The starting design is a 93-residue minibinder that lays three helices against a plasmid stabilization protein from Coriobacteriaceae.

Target sequence: MGHRELDDRAEYEVQLTDEAVYGLAEVMPDVVYQRVNEMLSVLATFPRYGEEYDPYYEAARPSVPCRVLFVGRYGIYYAIDEERQKVTVLAIEDSRRDPRNRFRVVD

Starting binder sequence: SNELYSLKEAEEITRAIRVRRGRLSKKGNKKNYTDENIKMLVEVYAEVLKDYPDEADKVIKLFKRRLKEYGVSKKETKEAVKEMKKEAKKLAQ

The predicted pose of the binder on its target:
Amino acid sequence: MGHRELDDRAEYEVQLTDEAVYGLAEVMPDVVYQRVNEMLSVLATFPRYGEEYDPYYEAARPSVPCRVLFVGRYGIYYAIDEERQKVTVLAIEDSRRDPRNRFRVVD
Amino acid sequence: SNELYSLKEAEEITRAIRVRRGRLSKKGNKKNYTDENIKMLVEVYAEVLKDYPDEADKVIKLFKRRLKEYGVSKKETKEAVKEMKKEAKKLAQ
Repeated sequence: MGHRELDDRAEYEVQLTDEAVYGLAEVMPDVVYQRVNEMLSVLATFPRYGEEYDPYYEAARPSVPCRVLFVGRYGIYYAIDEERQKVTVLAIEDSRRDPRNRFRVVD
Repeated sequence: SNELYSLKEAEEITRAIRVRRGRLSKKGNKKNYTDENIKMLVEVYAEVLKDYPDEADKVIKLFKRRLKEYGVSKKETKEAVKEMKKEAKKLAQ
């Protein structure tokens, strides 16, 4: 018989830090900006769509466990709070930037 | 500061900044989406259908919600979903 899918009620709330908003505003070109925006909405449905972020340099390691998802050369760096069903986007930036400075503002 | 912005707030803020910088049209039609927005979601659908087929309908639900937020009619949305599925099959080949 017809069933309600309980997991459909479990969409995550996606929020961005100041740093991530600044990064999003800087994305180039405009088509990539639009794709990043759509991918952010994907994270509300599939928070684990990105990969676990395991940087080569220890200085680039974020203070909290995070995941990364690439749209072109831009990385979307985010953390998942399972209990509160929230995704916090920590940074959006060009992957060719020096990773050692990526998260210093949020420290 | 430690302020957090919702997806909607972040999109509004960044679009306003980009309009001011001349990167986006200030006019902005009622449909602020482009073929690129659609293509991104089609790519997501194709990947989810391949790797997590039981979850693929969630991408359809997301797609419909995004089109509604862009002001796309139910009739046009139904046609867009058909096109999404057709394109995703091509990508899966």

The binder's N-terminal loop runs alongside the target strand containing L16, and helix 1 lies across target V21, A25 and Y33. Helices 2 and 3 flank the target helix bearing R35, E38 and V42, and reach target F46 and Y49 in the loop beyond. All structures here are computed models, so every effect on binding is a prediction rather than a measurement.

## Variant 1: L41M/L62F

L41M/L62F leaves predicted affinity essentially unchanged. In helix 3, F62 keeps leucine's contacts with target S41 and V42 and extends to T45 and F46. In helix 2, however, M41 only grazes target E38, where leucine packed, and binder N37 loses its hydrogen bond to that glutamate. Gains and losses may cancel, and the starting design remains the running best.

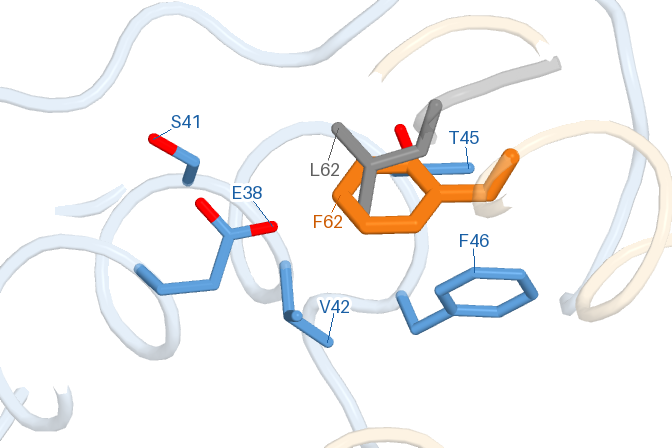
L62F near target E38, S41, V42, T45 and F46, with the old side chain gray, the new one orange and target residues blue. Throughout, dashed lines are the polar contacts of just the one model drawn; a bond that most other predictions lack is treated as absent in the text.

## Variant 2: R21K/V44R

With R21K/V44R, predicted affinity increases, making this the running best. K21 preserves the salt bridge from helix 1 to target E26. In helix 2, R44 stays against target M39 but trades V42 and Y49 for R35, while binder Y45 gains packing against target E38 and V42 and a hydrogen bond to E38. Recruiting this tyrosine may explain the gain, though neither mutation can be credited alone.

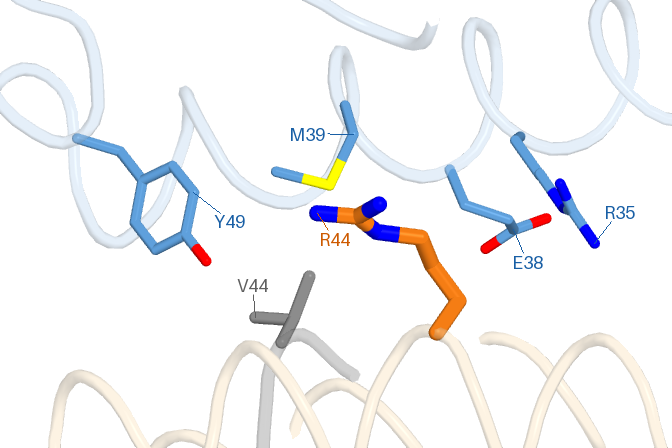
V44R near target R35, E38, M39 and Y49, with the old binder superimposed on the new pose.

## Variant 3: K58M/Y70R

K58M/Y70R, both in helix 3, is predicted to diminish binding. Position 58 moves from target T45 to L6, R9 and F46, and R70 replaces tyrosine's hydrogen bond and packing at target E38 with a salt bridge. Binder L62 also loses target S41. The new contacts look favorable and do not readily explain the decline.

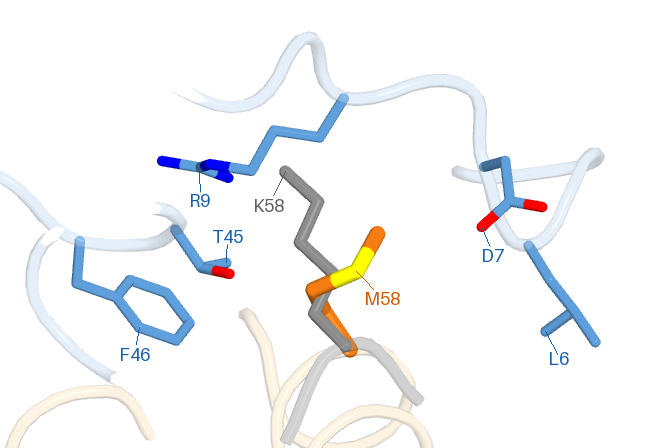
K58M with target L6, D7, R9, T45 and F46.

## Variant 4: Y5P/V59I

The Y5P/V59I variant is expected to be a weaker binder. In the N-terminal loop, P5 retains the backbone hydrogen bond with target L16 but gives up tyrosine's hydrogen bond to target D18 and its packing against D18 and V21. Since I59 meets target F46 as valine did, the missing tyrosine is the likelier cause.

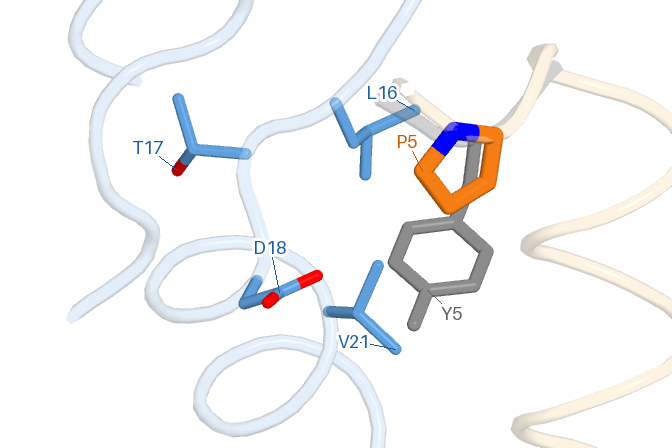
Y5P beside target L16, T17, D18 and V21.

## Variant 5: A10F/L41F

Predicted affinity decreases with A10F/L41F. In helix 1, alanine touched only target L16, whereas F10 also reaches target V21, L24 and L40. Meanwhile binder T14 loses target V21 and L24, and binder R15 loses target Y33. F41 stays against target E38. The ring at position 10 may simply displace its neighbors from a surface they already covered.

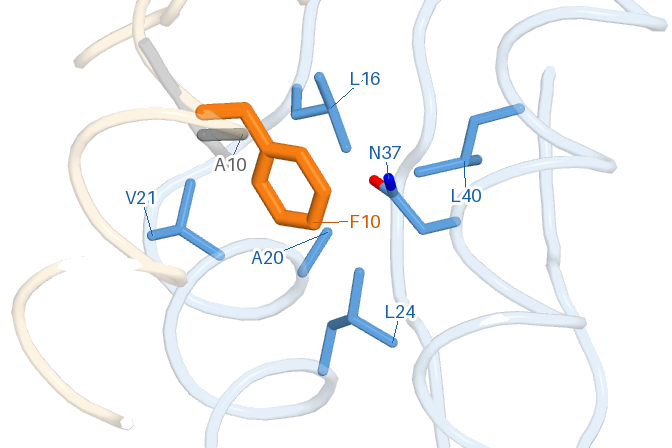
A10F among target L16, A20, V21, L24, N37 and L40.

## Variant 6: Y45W/R66S

Y45W/R66S is predicted to diminish binding sharply. W45 keeps target V42 but loses tyrosine's packing and hydrogen bond at target E38. In helix 3, S66 offers that glutamate a neutral hydrogen bond in place of a salt bridge, and binder L62 slips from target S41 and V42 to T45. Weakening the hold on this carboxylate from both helices plausibly accounts for the loss.

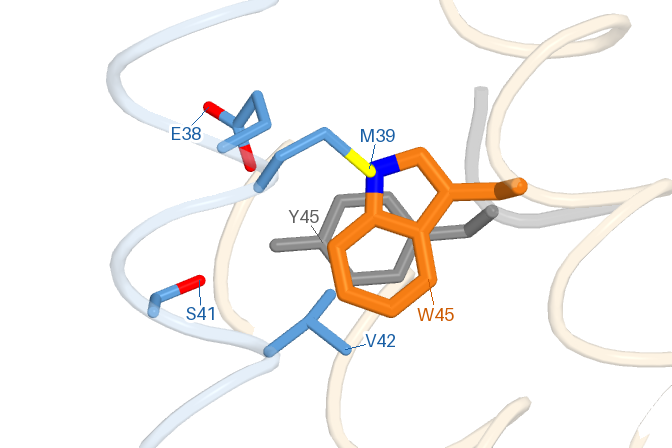
Y45W with target E38, M39, S41 and V42.

## Variant 7: E11D/E47Q

E11D/E47Q is predicted to boost binding, and both mutations join the running best. In helix 1, the shorter D11 only brushes target Y33 and N37, where glutamate packed against N37. In helix 2, Q47 removes a charge but remains marginal to target Y49. Some helix 3 packing is lost as well, so the contacts leave the improvement unexplained.

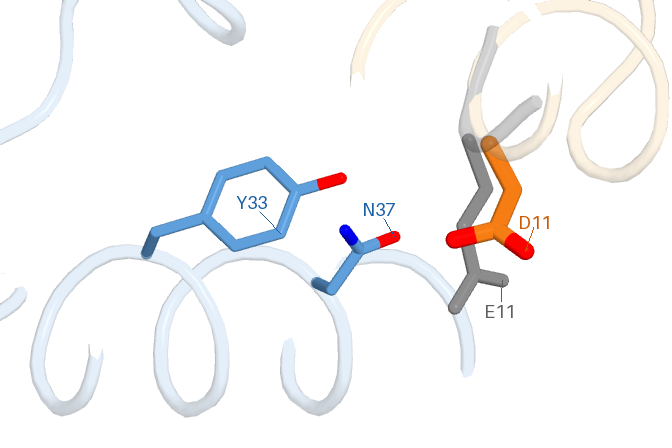
E11D near target Y33 and N37.

## Variant 8: V48A/L62N

V48A/L62N is expected to give a much weaker binder. V48 in helix 2 nestled among target V42, F46 and Y49, and binder L62 also covered target V42. Neither replacement holds a lasting contact, the pose shifts, and binder R23 and Y45 lose hydrogen bonds. Alanine is probably too small, and asparagine too polar, for this hydrophobic patch.

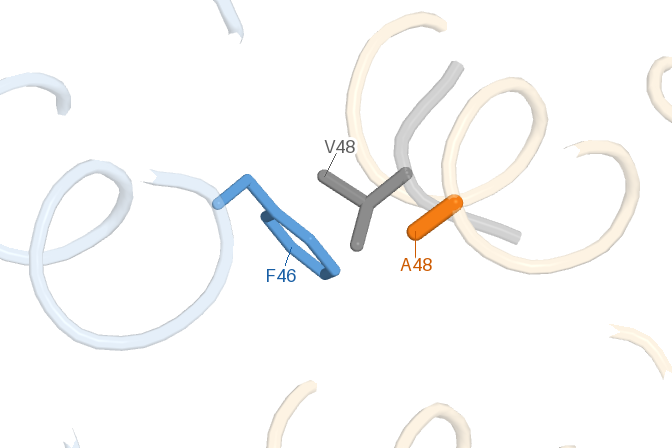
V48A and target F46, with the old binder superimposed on the new pose.

## Variant 9: L24V/R66L

Predicted affinity decreases steeply with L24V/R66L. V24, in the loop after helix 1, sits closer against target D30 than leucine did. L66, however, cannot form arginine's salt bridge to target E38. Binder Y45 also loses its hydrogen bond there, and binder V48 leaves target V42. As in variant 6, losing the positive charge at position 66 is a likely cause.

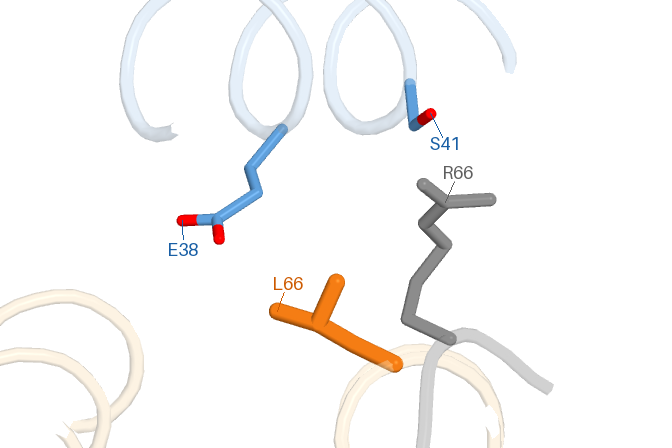
R66L beside target E38 and S41.

## Variant 10: R23Q/Y70F

R23Q/Y70F is predicted to diminish binding greatly. The loop residue Q23 still rests on target M28 but lacks arginine's salt bridge to target E26 and hydrogen bond to the A25 backbone. F70 lacks the hydroxyl that bonded to target E38, and binder R18 loses packing against target A25. Both mutations remove polar interactions, and their costs cannot be separated.

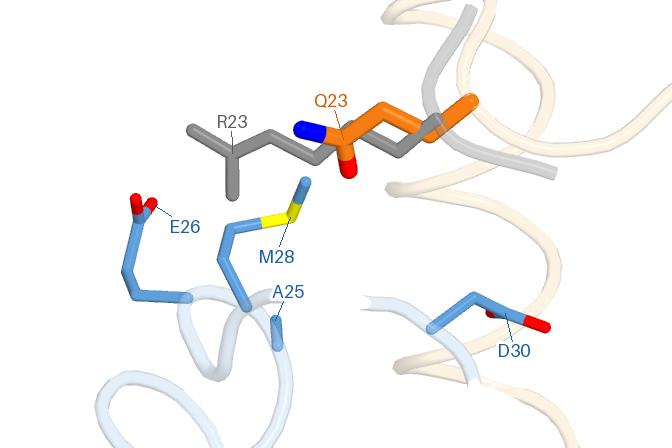
R23Q with target A25, E26, M28 and D30.

## Variant 11: R18Q/E55R

R18Q/E55R is expected to yield a weaker binder. From helix 1, R18 bonded to the backbone of target A25 and V27, paired with D30 and lay against A25 and Y33. Glutamine keeps only the A25 hydrogen bond. The loop residue R55 contacts target F46 as glutamate did, which points to position 18, even though binder R15 takes over the salt bridge.

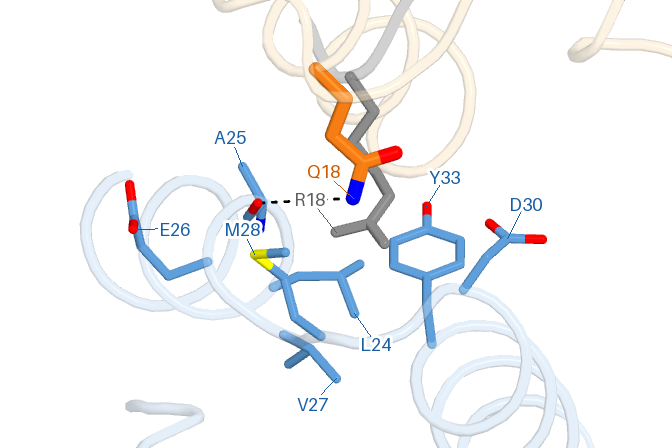
R18Q near target A25, V27, D30 and Y33.

## Variant 12: L24M/R44V

With L24M/R44V, predicted affinity decreases markedly. M24 moves from the fringe of target D30 onto Y33. V44 removes a positive charge near target R35 and packs against target M39, V42 and Y49. However, binder Y45 and V48 both lose target V42, and Y45 no longer bonds to target E38. This rearrangement along helix 2 may outweigh the relief from repulsion.

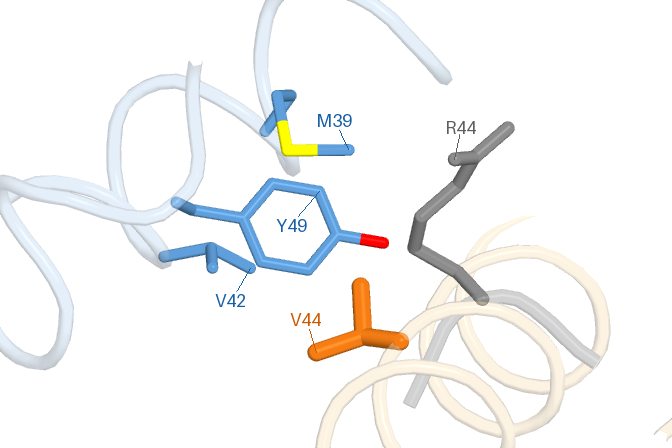
R44V near target M39, V42 and Y49, with the old binder superimposed on the new pose.

## Variant 13: V48N/V59A

The V48N/V59A variant is expected to be a far weaker binder. Both valines touched target F46. Now N48 leaves the hydrophobic patch to hydrogen-bond with target N101, and A59 in helix 3 has no stable partner. The binder shifts, and its R23 loses hold of target A25, E26 and M28. Like variant 8, this suggests that nonpolar packing here keeps the whole binder in register.

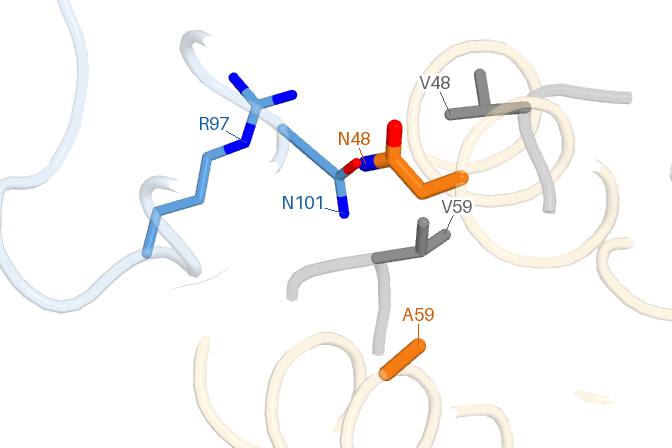
V48N/V59A with target R97 and N101, the old binder superimposed on the new pose.

## Variant 14: A10F/Q47L

A10F/Q47L is predicted to diminish binding. F10 again spreads beyond target L16, reaching target A20, V21, L24 and L40, and again binder R15 loses target Y33. L47, like glutamine, hardly reaches target Y49. A second decline with a different accompanying mutation strengthens the inference that phenylalanine is too bulky for position 10.

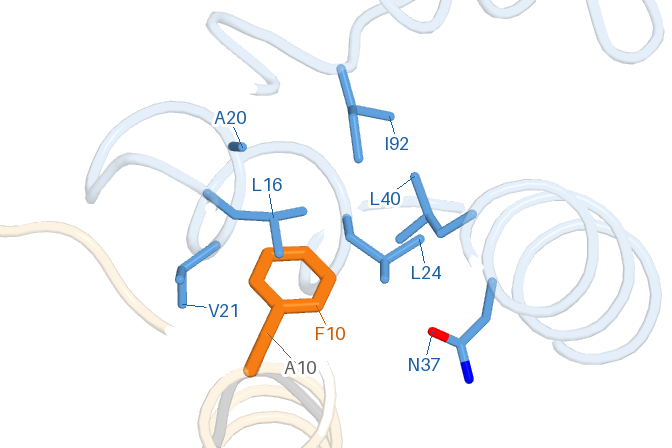
A10F among target L16, A20, V21, L24, L40 and I92.

## Variant 15: N2D/D11N

Predicted affinity decreases with N2D/D11N. Near the N-terminus, D2 loses asparagine's faint contact with target V105. N11 turns a glancing contact with target N37 into a hydrogen bond, but binder R15 comes away from target Y33. That lost packing may matter more than the new bond, although these small changes give no firm explanation.

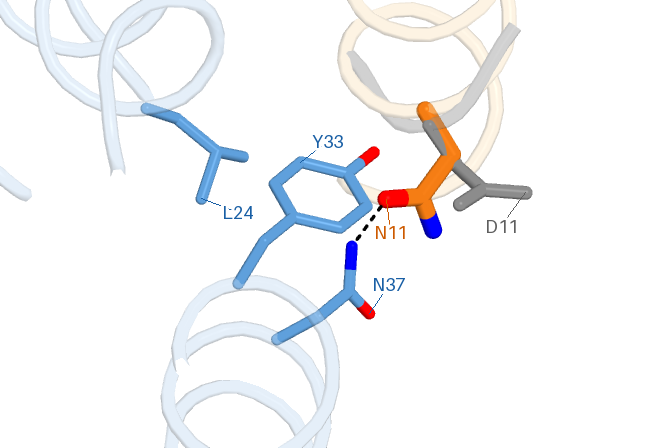
D11N with target L24, Y33 and N37.

## Variant 16: K30E/R44V

K30E/R44V is expected to give a stronger binder and becomes the running best. Loop position 30 has no persistent target contact before or after. V44 packs against target R35, where arginine had brought a like charge close, while binder E43 gains a salt bridge to R35 and binder M40 reaches target Q34. Relieved repulsion is a plausible contributor, but variants 2 and 12 went the other way, so any benefit of valine appears to depend on context.

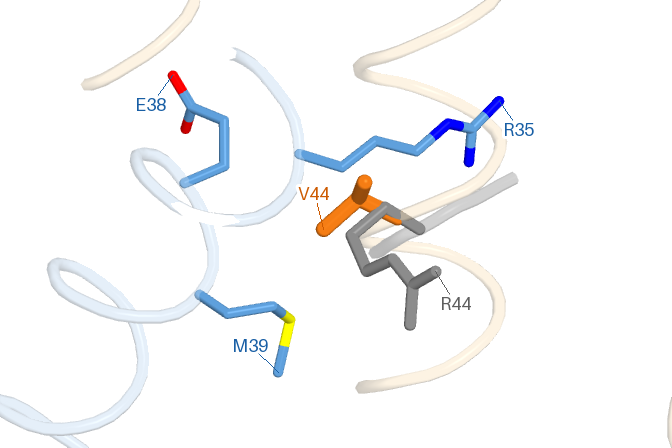
R44V beside target R35, E38 and M39.

## Variant 17: L24Q/Y45H

Predicted affinity holds roughly steady with L24Q/Y45H, and the running best is kept. Q24 lies against target D30 as leucine did. H45 packs against target E38 but gives up tyrosine's hydrogen bond to it and contact with target V42. Binder Y70 also loses its bond to E38, while binder V44 and R66 gain packing there. The tyrosine hydrogen bonds thus seem replaceable when other contacts compensate.

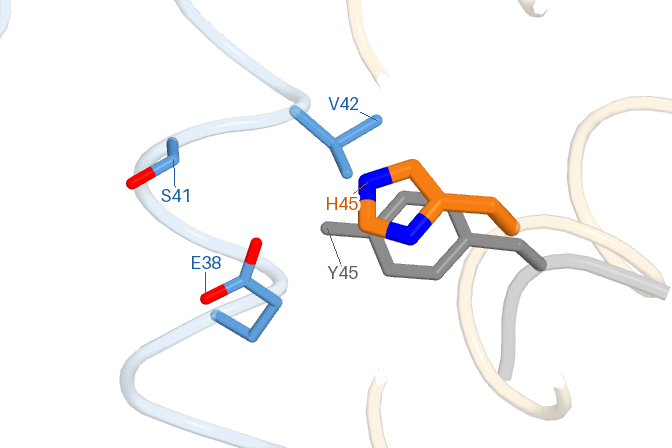
Y45H with target E38, S41 and V42.

## Variant 18: L4E/L24F

L4E/L24F is expected to bind about as well as the running best and is not carried forward. E4 keeps target Q15 and exchanges packing on target T17 for a salt bridge to K86. F24 adds target Y33 to its contact with D30, while binder I13 loses target V21. Both loop positions appear to accommodate these changes without net gain.

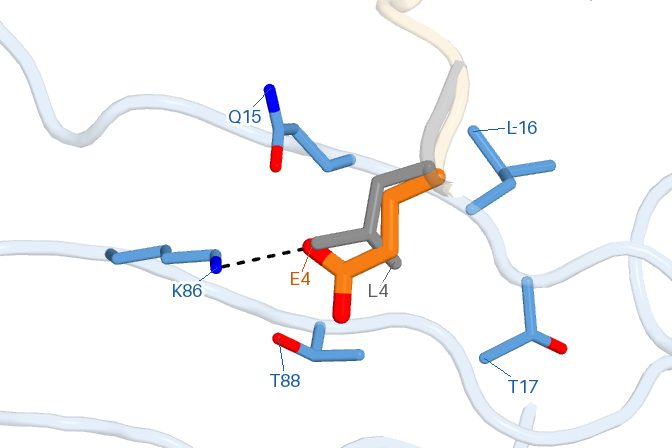
L4E near target Q15, L16, T17, K86 and T88.

## The final design

The best design overall is variant 16, whose predicted affinity is far above that of the start and whose interface is modeled with confidence. It carries E11D/R21K/K30E/E47Q, position 44 having returned to valine. None of these mutated residues is a main contact in the final model, so their effect may be indirect.

Final binder sequence: SNELYSLKEADEITRAIRVRKGRLSKKGNEKNYTDENIKMLVEVYAQVLKDYPDEADKVIKLFKRRLKEYGVSKKETKEAVKEMKKEAKKLAQ

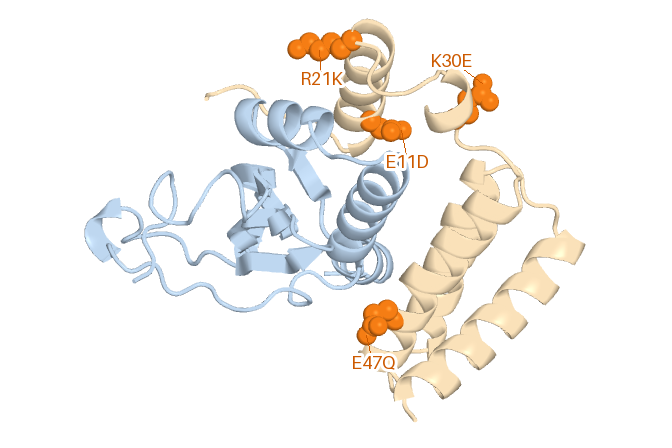
The final complex, with the target pale blue, the binder pale orange and side chains that differ from the start as orange spheres.

## What the target wants from a binder

Because mutations came in pairs, preferences at single positions are inferences. The predictions favor nonpolar side chains at binder positions 48, 59 and 62, covering target V42, F46 and Y49: valine suits the first two, and leucine or phenylalanine the third. They also favor arginines facing the target's acidic residues, with binder R66 at target E38, R18 at target D30 and the nearby backbone, and R23 at target E26. Binder Y45 and Y70 further surround target E38, though histidine is tolerated at 45. Toward the N-terminus, the models favor Y5 against target D18 and V21, and a small residue at position 10 that leaves binder T14 and R15 seated.

The predictions argue against shrinking the hydrophobic core of the interface or making it polar, removing those arginines, and placing proline at position 5 or phenylalanine at 10. Binder positions 24 and 44 give mixed outcomes and are best judged with their neighbors, since a new contact on this target often comes at the expense of an existing one.